This site asks an antibody to do two things at once. The target offers a greasy, helical surface centered on the broad ring of W90, with L80, L93 and A97 nearby. Around it lie polar and charged groups (Q81, Q83, Q91, K88, E98) and a loop, G82 to T86, with exposed backbone. A binder has to bury the first without stranding the second.

The target is a chromosome segregation ATPase from Actinopolymorpha, possibly one domain of it. Everything below, structures and outcomes alike, was computed by a model that scores interfaces; nothing was measured. The binder is an antibody Fv with a heavy chain (HC) and a light chain (LC), each numbered sequentially from its first residue.

Target sequence: MKAATPTGKAAVCARALAVQNSVGVLTAQDYTKVRNSQQNIAQVQKNLQSLQAVAPPEWKEQIAALSRAVSQLGKAIENLQGQATTAKAWQALGSAAEGVGKSTDNLRQSLSSTCPDLREGLAH

Starting template: VH: EVQLQQSGAELARPGASVKLSCKASGYTSTSDIIQWVKQRPGQGLEWIGAISLNLPYKRYIQNFKGKATLTADKSSSTAYMQLSSLASEDSAVYYCARLIAPSPNYVEEYWGQGTSVTVSS VL: DIVMTQSPASLSMAIGEKVTIRCITSTDVDGAINWYQQKPGEPPKLLISEDGILQPGVPSRFSSSGYGTDFVFTIENMLSEDVADYYCLQVKGPPATFGGGTKLEIK

Predicted complex (target, then binder):
Amino acid sequence: MKAATPTGKAAVCARALAVQNSVGVLTAQDYTKVRNSQQNIAQVQKNLQSLQAVAPPEWKEQIAALSRAVSQLGKAIENLQGQATTAKAWQALGSAAEGVGKSTDNLRQSLSSTCPDLREGLAH
Amino acid sequence: EVQLQQSGAELARPGASVKLSCKASGYTSTSDIIQWVKQRPGQGLEWIGAISLNLPYKRYIQNFKGKATLTADKSSSTAYMQLSSLASEDSAVYYCARLIAPSPNYVEEYWGQGTSVTVSS
Amino acid sequence: DIVMTQSPASLSMAIGEKVTIRCITSTDVDGAINWYQQKPGEPPKLLISEDGILQPGVPSRFSSSGYGTDFVFTIENMLSEDVADYYCLQVKGPPATFGGGTKLEIK
């Protein structure tokens, strides 16, 4: 038996909290500061990778969905820099931000009975 | 229904500051943008800047950096513009406009009625 | 910032005539031009958004054409209710910038 032992409830919840906190930093970051936004996106993706490594199979699609949503937000922020006031840029940013919010909330709800500390944070 | 509600007229002395408000009502969106526009008496329109009500985004025209400060209160759906170090050239009507983009090819834009700022000694 | 040159500054037209207003941008803004109407004592009203899209409730006698740096706003068959100030606004490059405006009057 040399497969990596699944980490327990505490390890899953600690990594889930790290995801929640880094999403909070990303969604509060001034989007006109592109380098800071790129760093915050990278931190969220690193935390999602870490959570994915220990998460039970039933949560892995929700973690992947949040990873995709965060990537779309990053693309929308970069596009905004070149088209800051066009309707297309604003619609894309709004859709991407909504996607991150929905995916974060879906993950938090799936984990809420296991990790009760996640019921606060990014929910507005 | 009123979509934007601007604060009342301001009378100020040179060197003072005023803070104007613009309250959005009706449906809300994660991409609501509040733009601010200046119009001096008998003059044209001048874009000041924009701020998102729900996202951490704001931009200014270069001439208004340091003059205007844009903030937003998400819980009350209210945008603010503070004008500092007031001078006679700041006497104007200040409009806010709400930009909503529900789809890539469709824009809704709503204007407040304007707030008059008069700077006099 | 992108400089907007709007012409003419004022225009007197008879009822039924065609109104033409032009905006030239200092750099390429694709189709990202909005056109506004402002009547005395009122806020501006968006008539035409990016890519010449006519806003709901705006009569079809209003139109816009152009791409890049040269834009034309047209009113076919001017009516007395069209007396107003008109502005173009580019929304491609931050910051957005207005043209100088055109005062439209009845001859």
């Amino acid at each position: 038996m040399k497969a990596a032992t699944p980490t327990g409830k505490a390890a899953v919840c600690a990594r889930a909290l790290a995801v929640q906190n880094s999403v909070g930093v990303l969604t509060a970051q001034d989007y006109t500061k592109v380098r800071n936004s790129q760093q915050n996106i990278a931190q969220v993706q690193k935390n999602l990778q870490s959570l994915q490594a220990v998460a039970p199979p039933e949560w892995k699609e929700q973690i992947a969905a949040l990873s995709r949503a965060v990537s779309q937000l990053g693309k929308a922020i970069e596009n905004l820099q070149g088209q800051a006031t066009t309707a297309k840029a604003w619609q894309a940013l709004g859709s991407a931000a909504e996607g991150v919010g929905k995916s974060t909330d879906n993950l938090r709800q799936s984990l809420s009975s296991t990790c009760p500390d996640l019921r606060e944070g990014l929910a507005h | 229904e009123v979509q934007l509600q601007q604060s009342g007229a301001e009378l100020a002395r040179p060197g003072a500051s005023v803070k104007l408000s613009c309250k959005a009502s009706g449906y809300t969106s994660t991409s609501d943008i509040i733009q601010w526009v200046k119009q001096r008496p008998g003059q044209g329109l001048e874009w000041i800047g924009a701020i998102s009500l729900n996202l951490p985004y704001k931009r200014y025209i270069q001439n208004f950096k340091g003059k205007a400060t844009l903030t937003a209160d998400k819980s009350s759906s209210t945008a603010y513009m503070q004008l500092s170090s007031l001078a006679s050239e700041d006497s104007a009507v200040y409009y806010c406009a709400r930009l909503i983009a529900p789809s890539p090819n469709y824009v809704e834009e709503y204007w407040g009625q304007g707030t008059s700022v008069t700077v006099s000694s | 910032d992108i400089v907007m040159t709007q012409s003419p500054a004022s225009l007197s037209m008879a009822i039924g005539e065609k109104v033409t207003i032009r905006c030239i941008t200092s750099t390429d803004v694709d189709g990202a031009i909005n056109w506004y109407q402002q009547k005395p004592g009122e806020p501006p009203k968006l008539l035409i958004s990016e890519d010449g899209i006519l806003q709901p409730g705006v009569p079809s006698r209003f139109s816009s054409s152009g791409y890049g740096t040269d834009f034309v706003f047209t009113i076919e068959n001017m009516l007395s209710e069209d007396v107003a100030d008109y502005y173009c606004l580019q929304v491609k490059g931050p910051p957005a910038t207005f043209g100088g405006g055109t005062k439209l009057e009845i001859k």

### Candidate 1: LC E50W and LC K92Y

The affinity of the variant carrying LC E50W and LC K92Y was estimated to be far lower than that of the template, which stayed as it was. In the template, LC E50 (CDR-L2) lay against target T86 and A87, and its side chain hydrogen-bonded to the backbone of A87. LC K92 (CDR-L3) made only light contact around G82 to T86. The model found no reliable placement for the variant. Tryptophan is bulky and uncharged, so it probably could not replace the glutamate's polar contact, but the two changes were not separated.

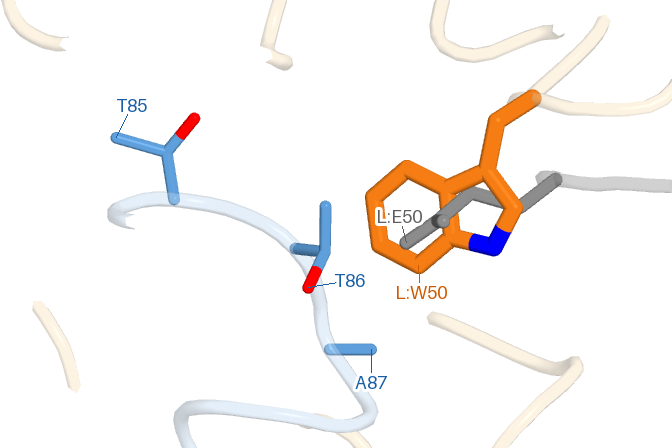
Close-up of LC E50W, with the old side chain in gray, the new one in orange and target residues T85, T86 and A87 in blue. Dashes in these pictures mark polar contacts in a single prediction; the text counts only contacts that most of the models share.

### Candidate 2: HC S31T and HC A101F

Together, HC S31T and HC A101F seemed to enhance predicted affinity, and the pair became the new template. Before, S31 (CDR-H1) only grazed target W90 and G94, while A101 (CDR-H3) touched Q91. Afterwards, the backbone of T31 hydrogen-bonded to W90, and F101 lay against A87, W90 and Q91. HC S52 also reached W90, and HC P104 formed a backbone-to-backbone hydrogen bond with K88. A large aromatic side chain probably suits the surface around W90 better than a methyl group, though the gain belongs to the pair.

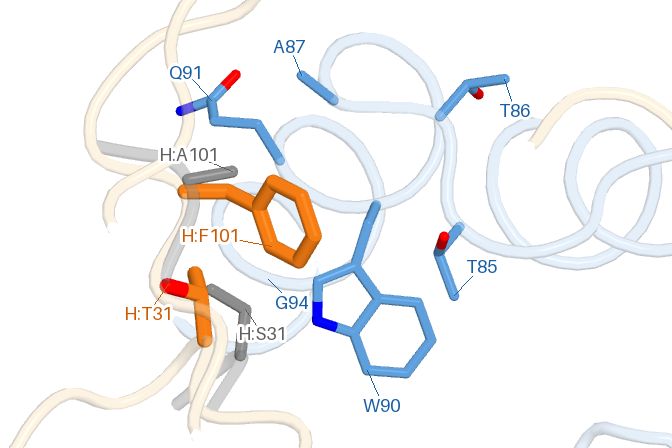
Close-up of HC A101F and HC S31T near target residues T85, T86, A87, W90, Q91 and G94.

### Candidate 3: HC L55M

HC L55M is worth a look, because it was predicted to impair binding to the target; the template was kept. L55 (CDR-H2) sat against target L93 and A97. M55 touched more of the target, reaching Y31, W90, L93, G94 and A97, while HC S52 lost its contact with W90. That one loss is a thin explanation, and the contacts do not really account for the result.

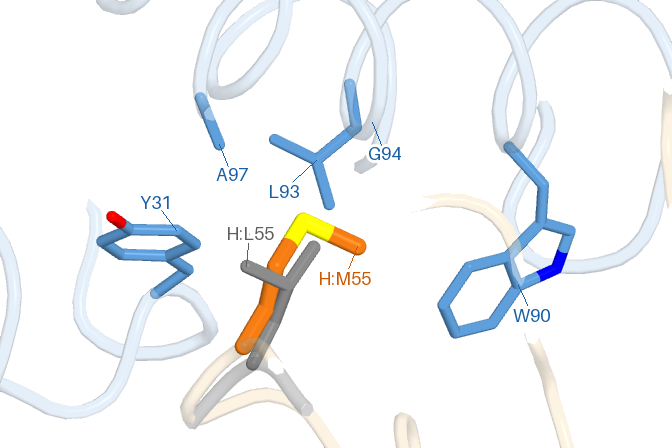
Close-up of HC L55M near target residues Y31, W90, L93, G94 and A97.

### Candidate 4: HC L99W and LC P95Y

As a result of HC L99W and LC P95Y, a large share of the predicted affinity toward the target was lost, and the template did not change. Both positions had been peripheral: L99 (CDR-H3) brushed target T85, and P95 (CDR-L3) brushed A84. With both changes in place, the model no longer gave a dependable complex. Two much larger side chains may have been too much for the space there, but which one mattered cannot be told.

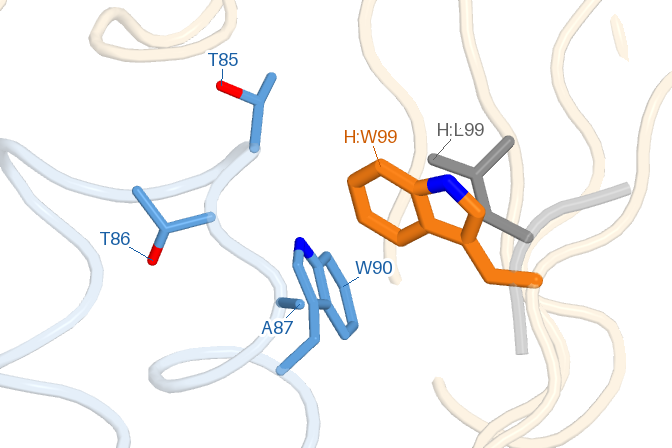
Close-up of HC L99W near target residues T85, T86, A87 and W90.

### Candidate 5: HC D32I, HC S103I and LC E50Q

The predicted binding outcome for HC D32I, HC S103I and LC E50Q, with the template as the point of comparison, was a large loss. The template carried on unchanged. D32 (CDR-H1) had lightly touched target W90, and S103 (CDR-H3) had lightly touched A87 and Q91. LC E50 held T86 and the backbone of A87. No trustworthy pose emerged for the triple change. Each replacement removed charge or polarity, which may have hurt, but the blame cannot be divided.

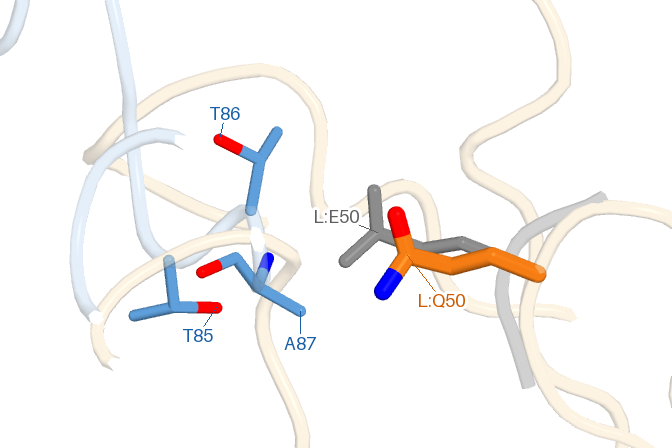
Close-up of LC E50Q, with the variant laid onto the earlier design's pose, near target residues T85, T86 and A87.

### Candidate 6: HC Y57K and LC E50T

The affinity of the variant with HC Y57K and LC E50T was estimated to be far lower than that of the template, which was retained. Y57 (CDR-H2) had rested on target T32, L80 and W90, while LC E50 made its usual contacts with T86 and A87. Again the complex could not be placed with confidence. Lysine brings a charge and no aromatic ring to a largely hydrophobic patch, a likely handicap, though the shorter, uncharged T50 may have contributed as much.

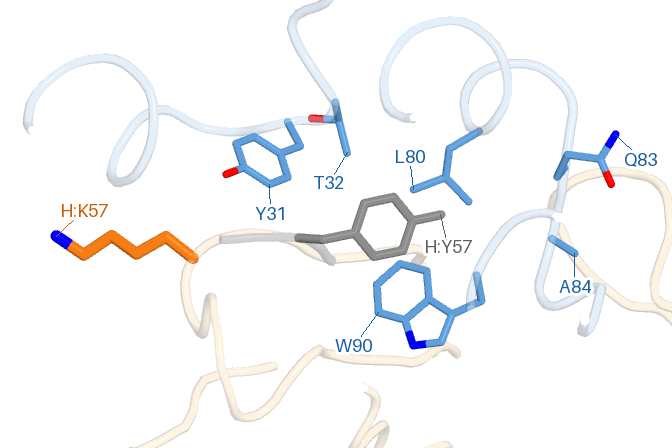
Close-up of HC Y57K, with the variant laid onto the earlier design's pose, near target residues Y31, T32, L80, Q83, A84 and W90.

### Candidate 7: HC P102I

HC P102I seemed to diminish predicted affinity severely, so the template stood. This residue, in CDR-H3, only skimmed target Q91, and isoleucine did the same. The differences appeared elsewhere: HC P104 lost its backbone hydrogen bond with K88, and LC P94 lost its contacts with G82 and Q83. LC V91 gained a backbone hydrogen bond to T85. The harm therefore seems indirect, coming through neighboring residues rather than from position 102's own contact.

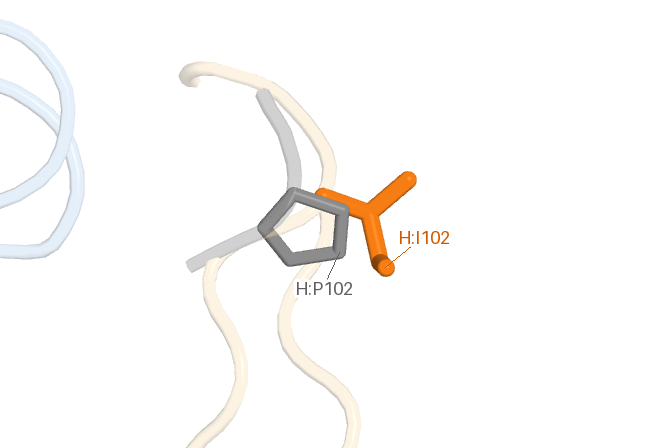
Close-up of HC P102I, where no target residue is close enough to be drawn.

### Candidate 8: HC S103D

HC S103D is worth a look, because it was not predicted to move binding to the target appreciably. The template was left as it was, with serine at 103. Serine and aspartate alike made only light contact with target A87 and Q91, and HC L55 picked up a contact with Y31. A negative charge appears to be tolerated here, presumably because the side chain does so little at the interface.

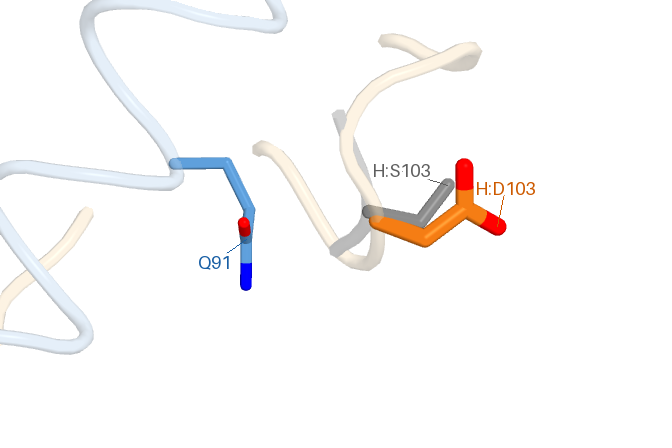
Close-up of HC S103D near target residue Q91.

### Candidate 9: HC S103L, HC P104H and LC P95Y

As a result of HC S103L, HC P104H and LC P95Y, predicted affinity toward the target was largely lost, and the template remained in place. P104 had packed against target K88 and Q91 and hydrogen-bonded with K88, backbone to backbone; H104 held no stable contact. L103 grazed Q91, and Y95 grazed T85. On the light chain, V91 lost its packing on T86, and K92 lost its backbone hydrogen bond with A84. HC P102 gained a backbone hydrogen bond to Q91, which evidently did not compensate. The three changes cannot be ranked.

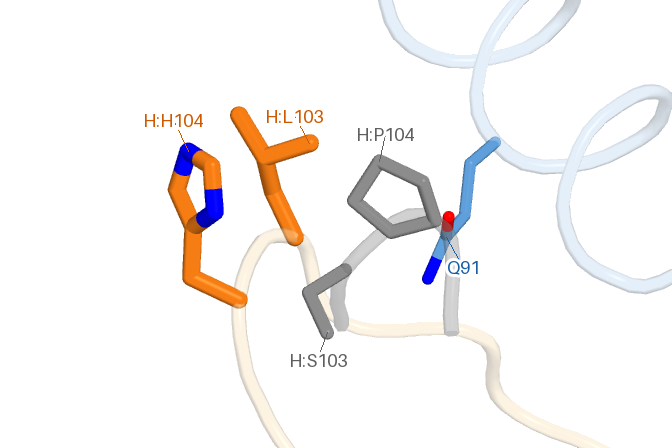
Close-up of HC P104H and HC S103L, with the old binder laid onto the new pose, near target residue Q91.

### Candidate 10: HC L55Y

The predicted binding outcome for HC L55Y, with the template as the point of comparison, was a large loss, and the template was not altered. L55 had covered target L93 and A97; Y55 kept only A97. Tyrosine is larger and more polar than leucine, so it probably fits this small hydrophobic patch less well.

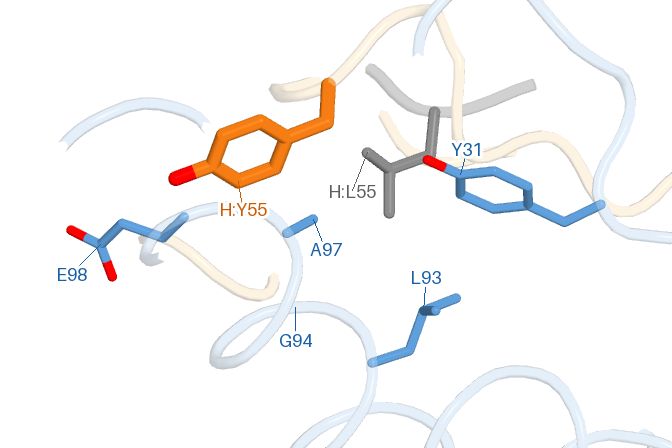
Close-up of HC L55Y near target residues Y31, L93, G94, A97 and E98.

### Candidate 11: HC S29Y, HC I33L and HC N105D

The affinity of the variant with HC S29Y, HC I33L and HC N105D was estimated to be higher than that of the template, and all three changes were carried forward. I33 (CDR-H1) had rested on target W90; L33 touched both W90 and T85. Position 29 (CDR-H1) had no lasting contact before or after, and position 105 (CDR-H3) went from a light touch on A87 to none. HC T30 gained a hydrogen bond to E98. Leucine's reach to T85 may have helped, but the gain cannot be assigned to any one change.

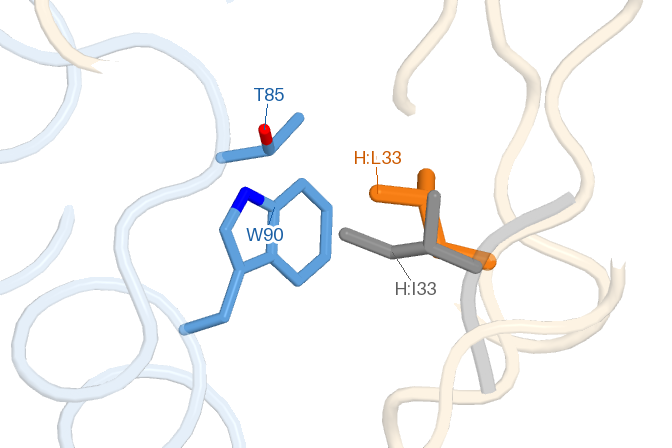
Close-up of HC I33L near target residues T85 and W90.

### Candidate 12: HC L99W

HC L99W, now on its own, seemed to diminish predicted affinity, and the template was held. W99 lay against target T85, T86, A87 and W90, where L99 had made no lasting contact. In exchange, HC L33 lost T85, HC P104 lost its packing on K88, and LC P94 lost Q83. The bulky ring probably displaced contacts that were worth more than those it made, even though HC P56 and LC E50 each gained one.

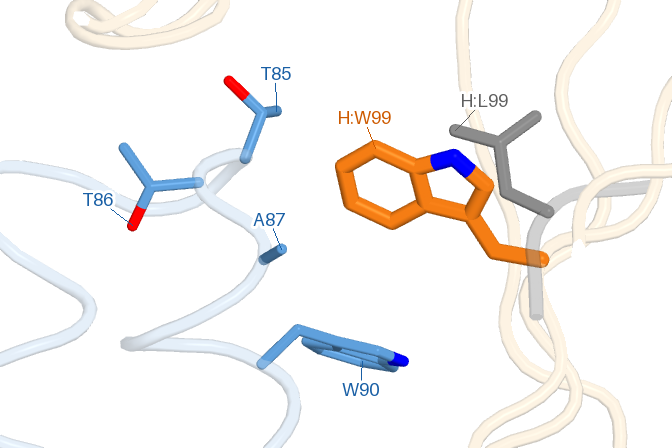
Close-up of HC L99W near target residues T85, T86, A87 and W90.

### Candidate 13: HC T31A

HC T31A is worth a look, because it was predicted to improve binding to the target, and it became part of the template. Threonine and alanine both rested on target W90, and no other contact was seen to change, so the contacts do not explain the gain. One possibility is that a small, nonpolar side chain is simply more at ease against the tryptophan ring.

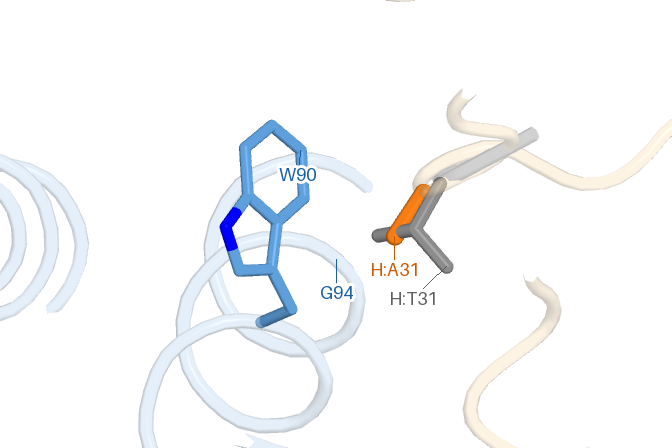
Close-up of HC T31A near target residues W90 and G94.

### Candidate 14: HC T30I, HC P104S and LC P94V

As a result of HC T30I, HC P104S and LC P94V, predicted affinity toward the target was lost, and the template was unchanged. T30 had touched target G94 and E98 and hydrogen-bonded to E98. I30 added A97 but lost that bond, as expected for a side chain with no polar group. S104 kept K88 but lost Q91, V94 lost G82, and LC V91 lost its backbone hydrogen bond with T86. Any of these could have contributed.

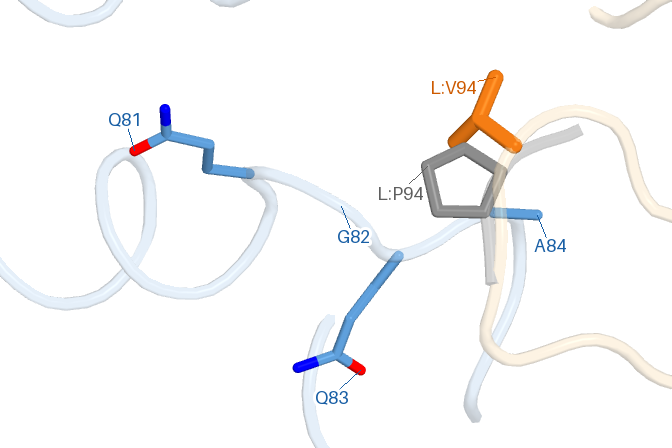
Close-up of LC P94V near target residues Q81, G82, Q83 and A84.

### Candidate 15: HC L99W and HC P104G

The predicted binding outcome for HC L99W and HC P104G, with the template as the point of comparison, was a loss, so the template stayed. W99 extended L99's contact with target T85 to T86 and A87. G104 gave up K88 altogether and kept only a backbone hydrogen bond to Q91. On the light chain, V91 lost its backbone hydrogen bond with T85, and P94 lost G82. Glycine has no side chain to pack with, which may have added to the cost already seen for L99W alone.

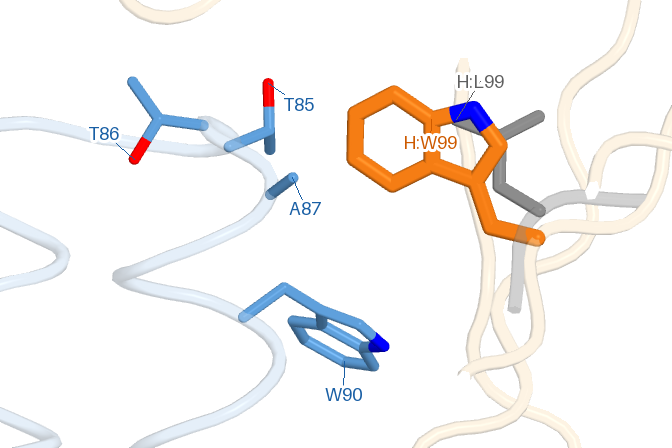
Close-up of HC L99W near target residues T85, T86, A87 and W90.

### Candidate 16: HC V107F

The affinity of the HC V107F variant was estimated to be far lower than that of the template, which was kept. V107 (CDR-H3) had no lasting contact in the template, whereas F107 lay against target A87. Meanwhile, HC L99 lost T85, and HC P104 lost both its packing on K88 and its hydrogen bond there. The larger side chain probably disturbed the rest of CDR-H3.

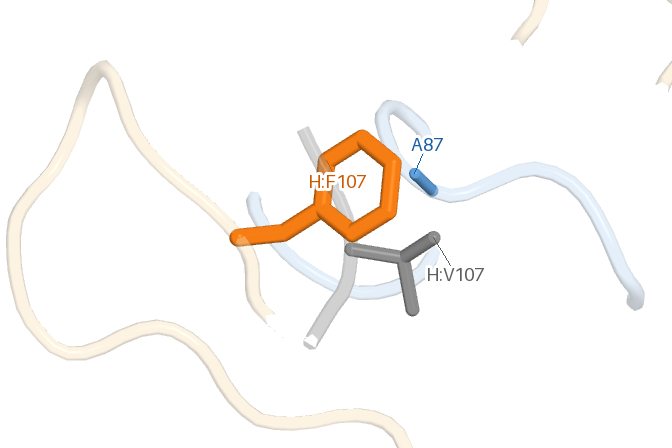
Close-up of HC V107F near target residue A87.

### Candidate 17: HC S103G and LC A32E

Together, HC S103G and LC A32E seemed to diminish predicted affinity, and the template was not replaced. G103 grazed target A87 and Q91, just as serine had. E32 (CDR-L1) packed on T86, where A32 had only brushed it, and LC E50 gained packing on A87. No contact was lost, so the contacts leave the result unexplained. A second negative charge beside T86, close to where E50 already sits, might be unfavorable.

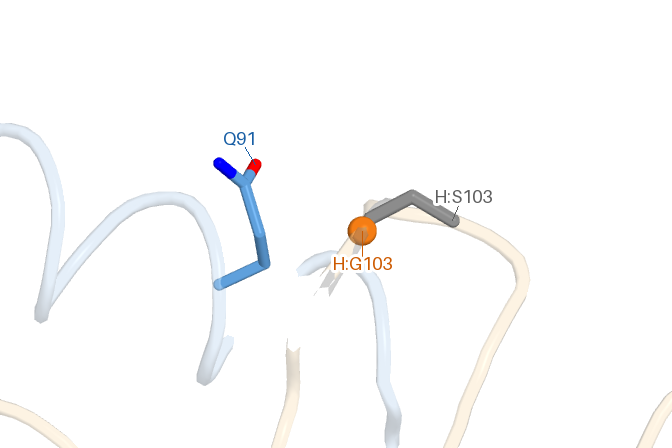
Close-up of HC S103G near target residue Q91.

### The best design and what this target wants

The best design was the template as it stood after HC T31A. It differed from the start by HC S29Y, S31A, I33L, A101F and N105D, and its predicted advantage over the start was large.

Final design: VH: EVQLQQSGAELARPGASVKLSCKASGYTYTADLIQWVKQRPGQGLEWIGAISLNLPYKRYIQNFKGKATLTADKSSSTAYMQLSSLASEDSAVYYCARLIFPSPDYVEEYWGQGTSVTVSS VL: DIVMTQSPASLSMAIGEKVTIRCITSTDVDGAINWYQQKPGEPPKLLISEDGILQPGVPSRFSSSGYGTDFVFTIENMLSEDVADYYCLQVKGPPATFGGGTKLEIK

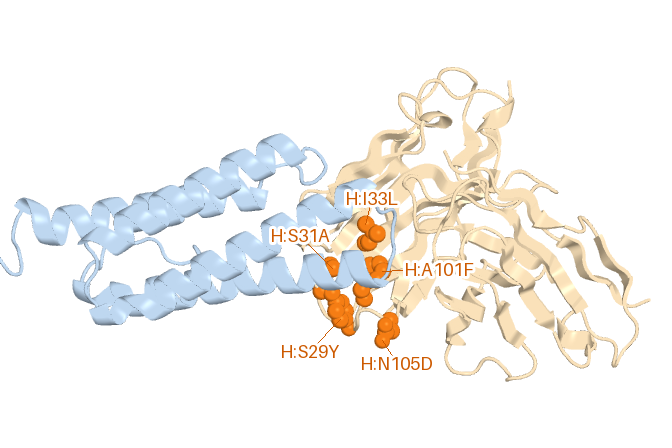
The whole final complex, with the target in pale blue, the binder in pale orange and the side chains that differ from the start shown as orange spheres.

The predictions favor a heavy chain that surrounds W90 with mostly nonpolar side chains: a small alanine at 31, leucine at 33, phenylalanine at 101 and tyrosine at 57. Only the alanine was tested alone. F101 and L33 arrived in winning groups, and Y57 was challenged only alongside a change at LC E50. Leucine at HC 55 has firmer support against L93 and its surroundings, since methionine and tyrosine each lost ground on their own.

Polar contacts matter at the edges. T30 is best kept able to hydrogen-bond with E98, although its replacement was tested only in company. LC E50 pairs a charged side chain with the backbone of A87; tryptophan, glutamine and threonine all appeared in candidates that failed badly, always with other changes. The backbones of LC V91 and K92 serve the loop from T85 to T86 and A84, so changes that shift CDR-L3 carry risk.

CDR-H3 calls for restraint. Tryptophan at 99, isoleucine at 102 and phenylalanine at 107 were each predicted to be harmful alone. P104, which holds K88 and Q91, is best left in place, though histidine, serine and glycine were tried there only in combinations. Position 103 tolerated aspartate but offered no gain. Above all, the predictions warn against judging a change by the contacts it adds: several bulky side chains touched more of the target while neighboring residues let go.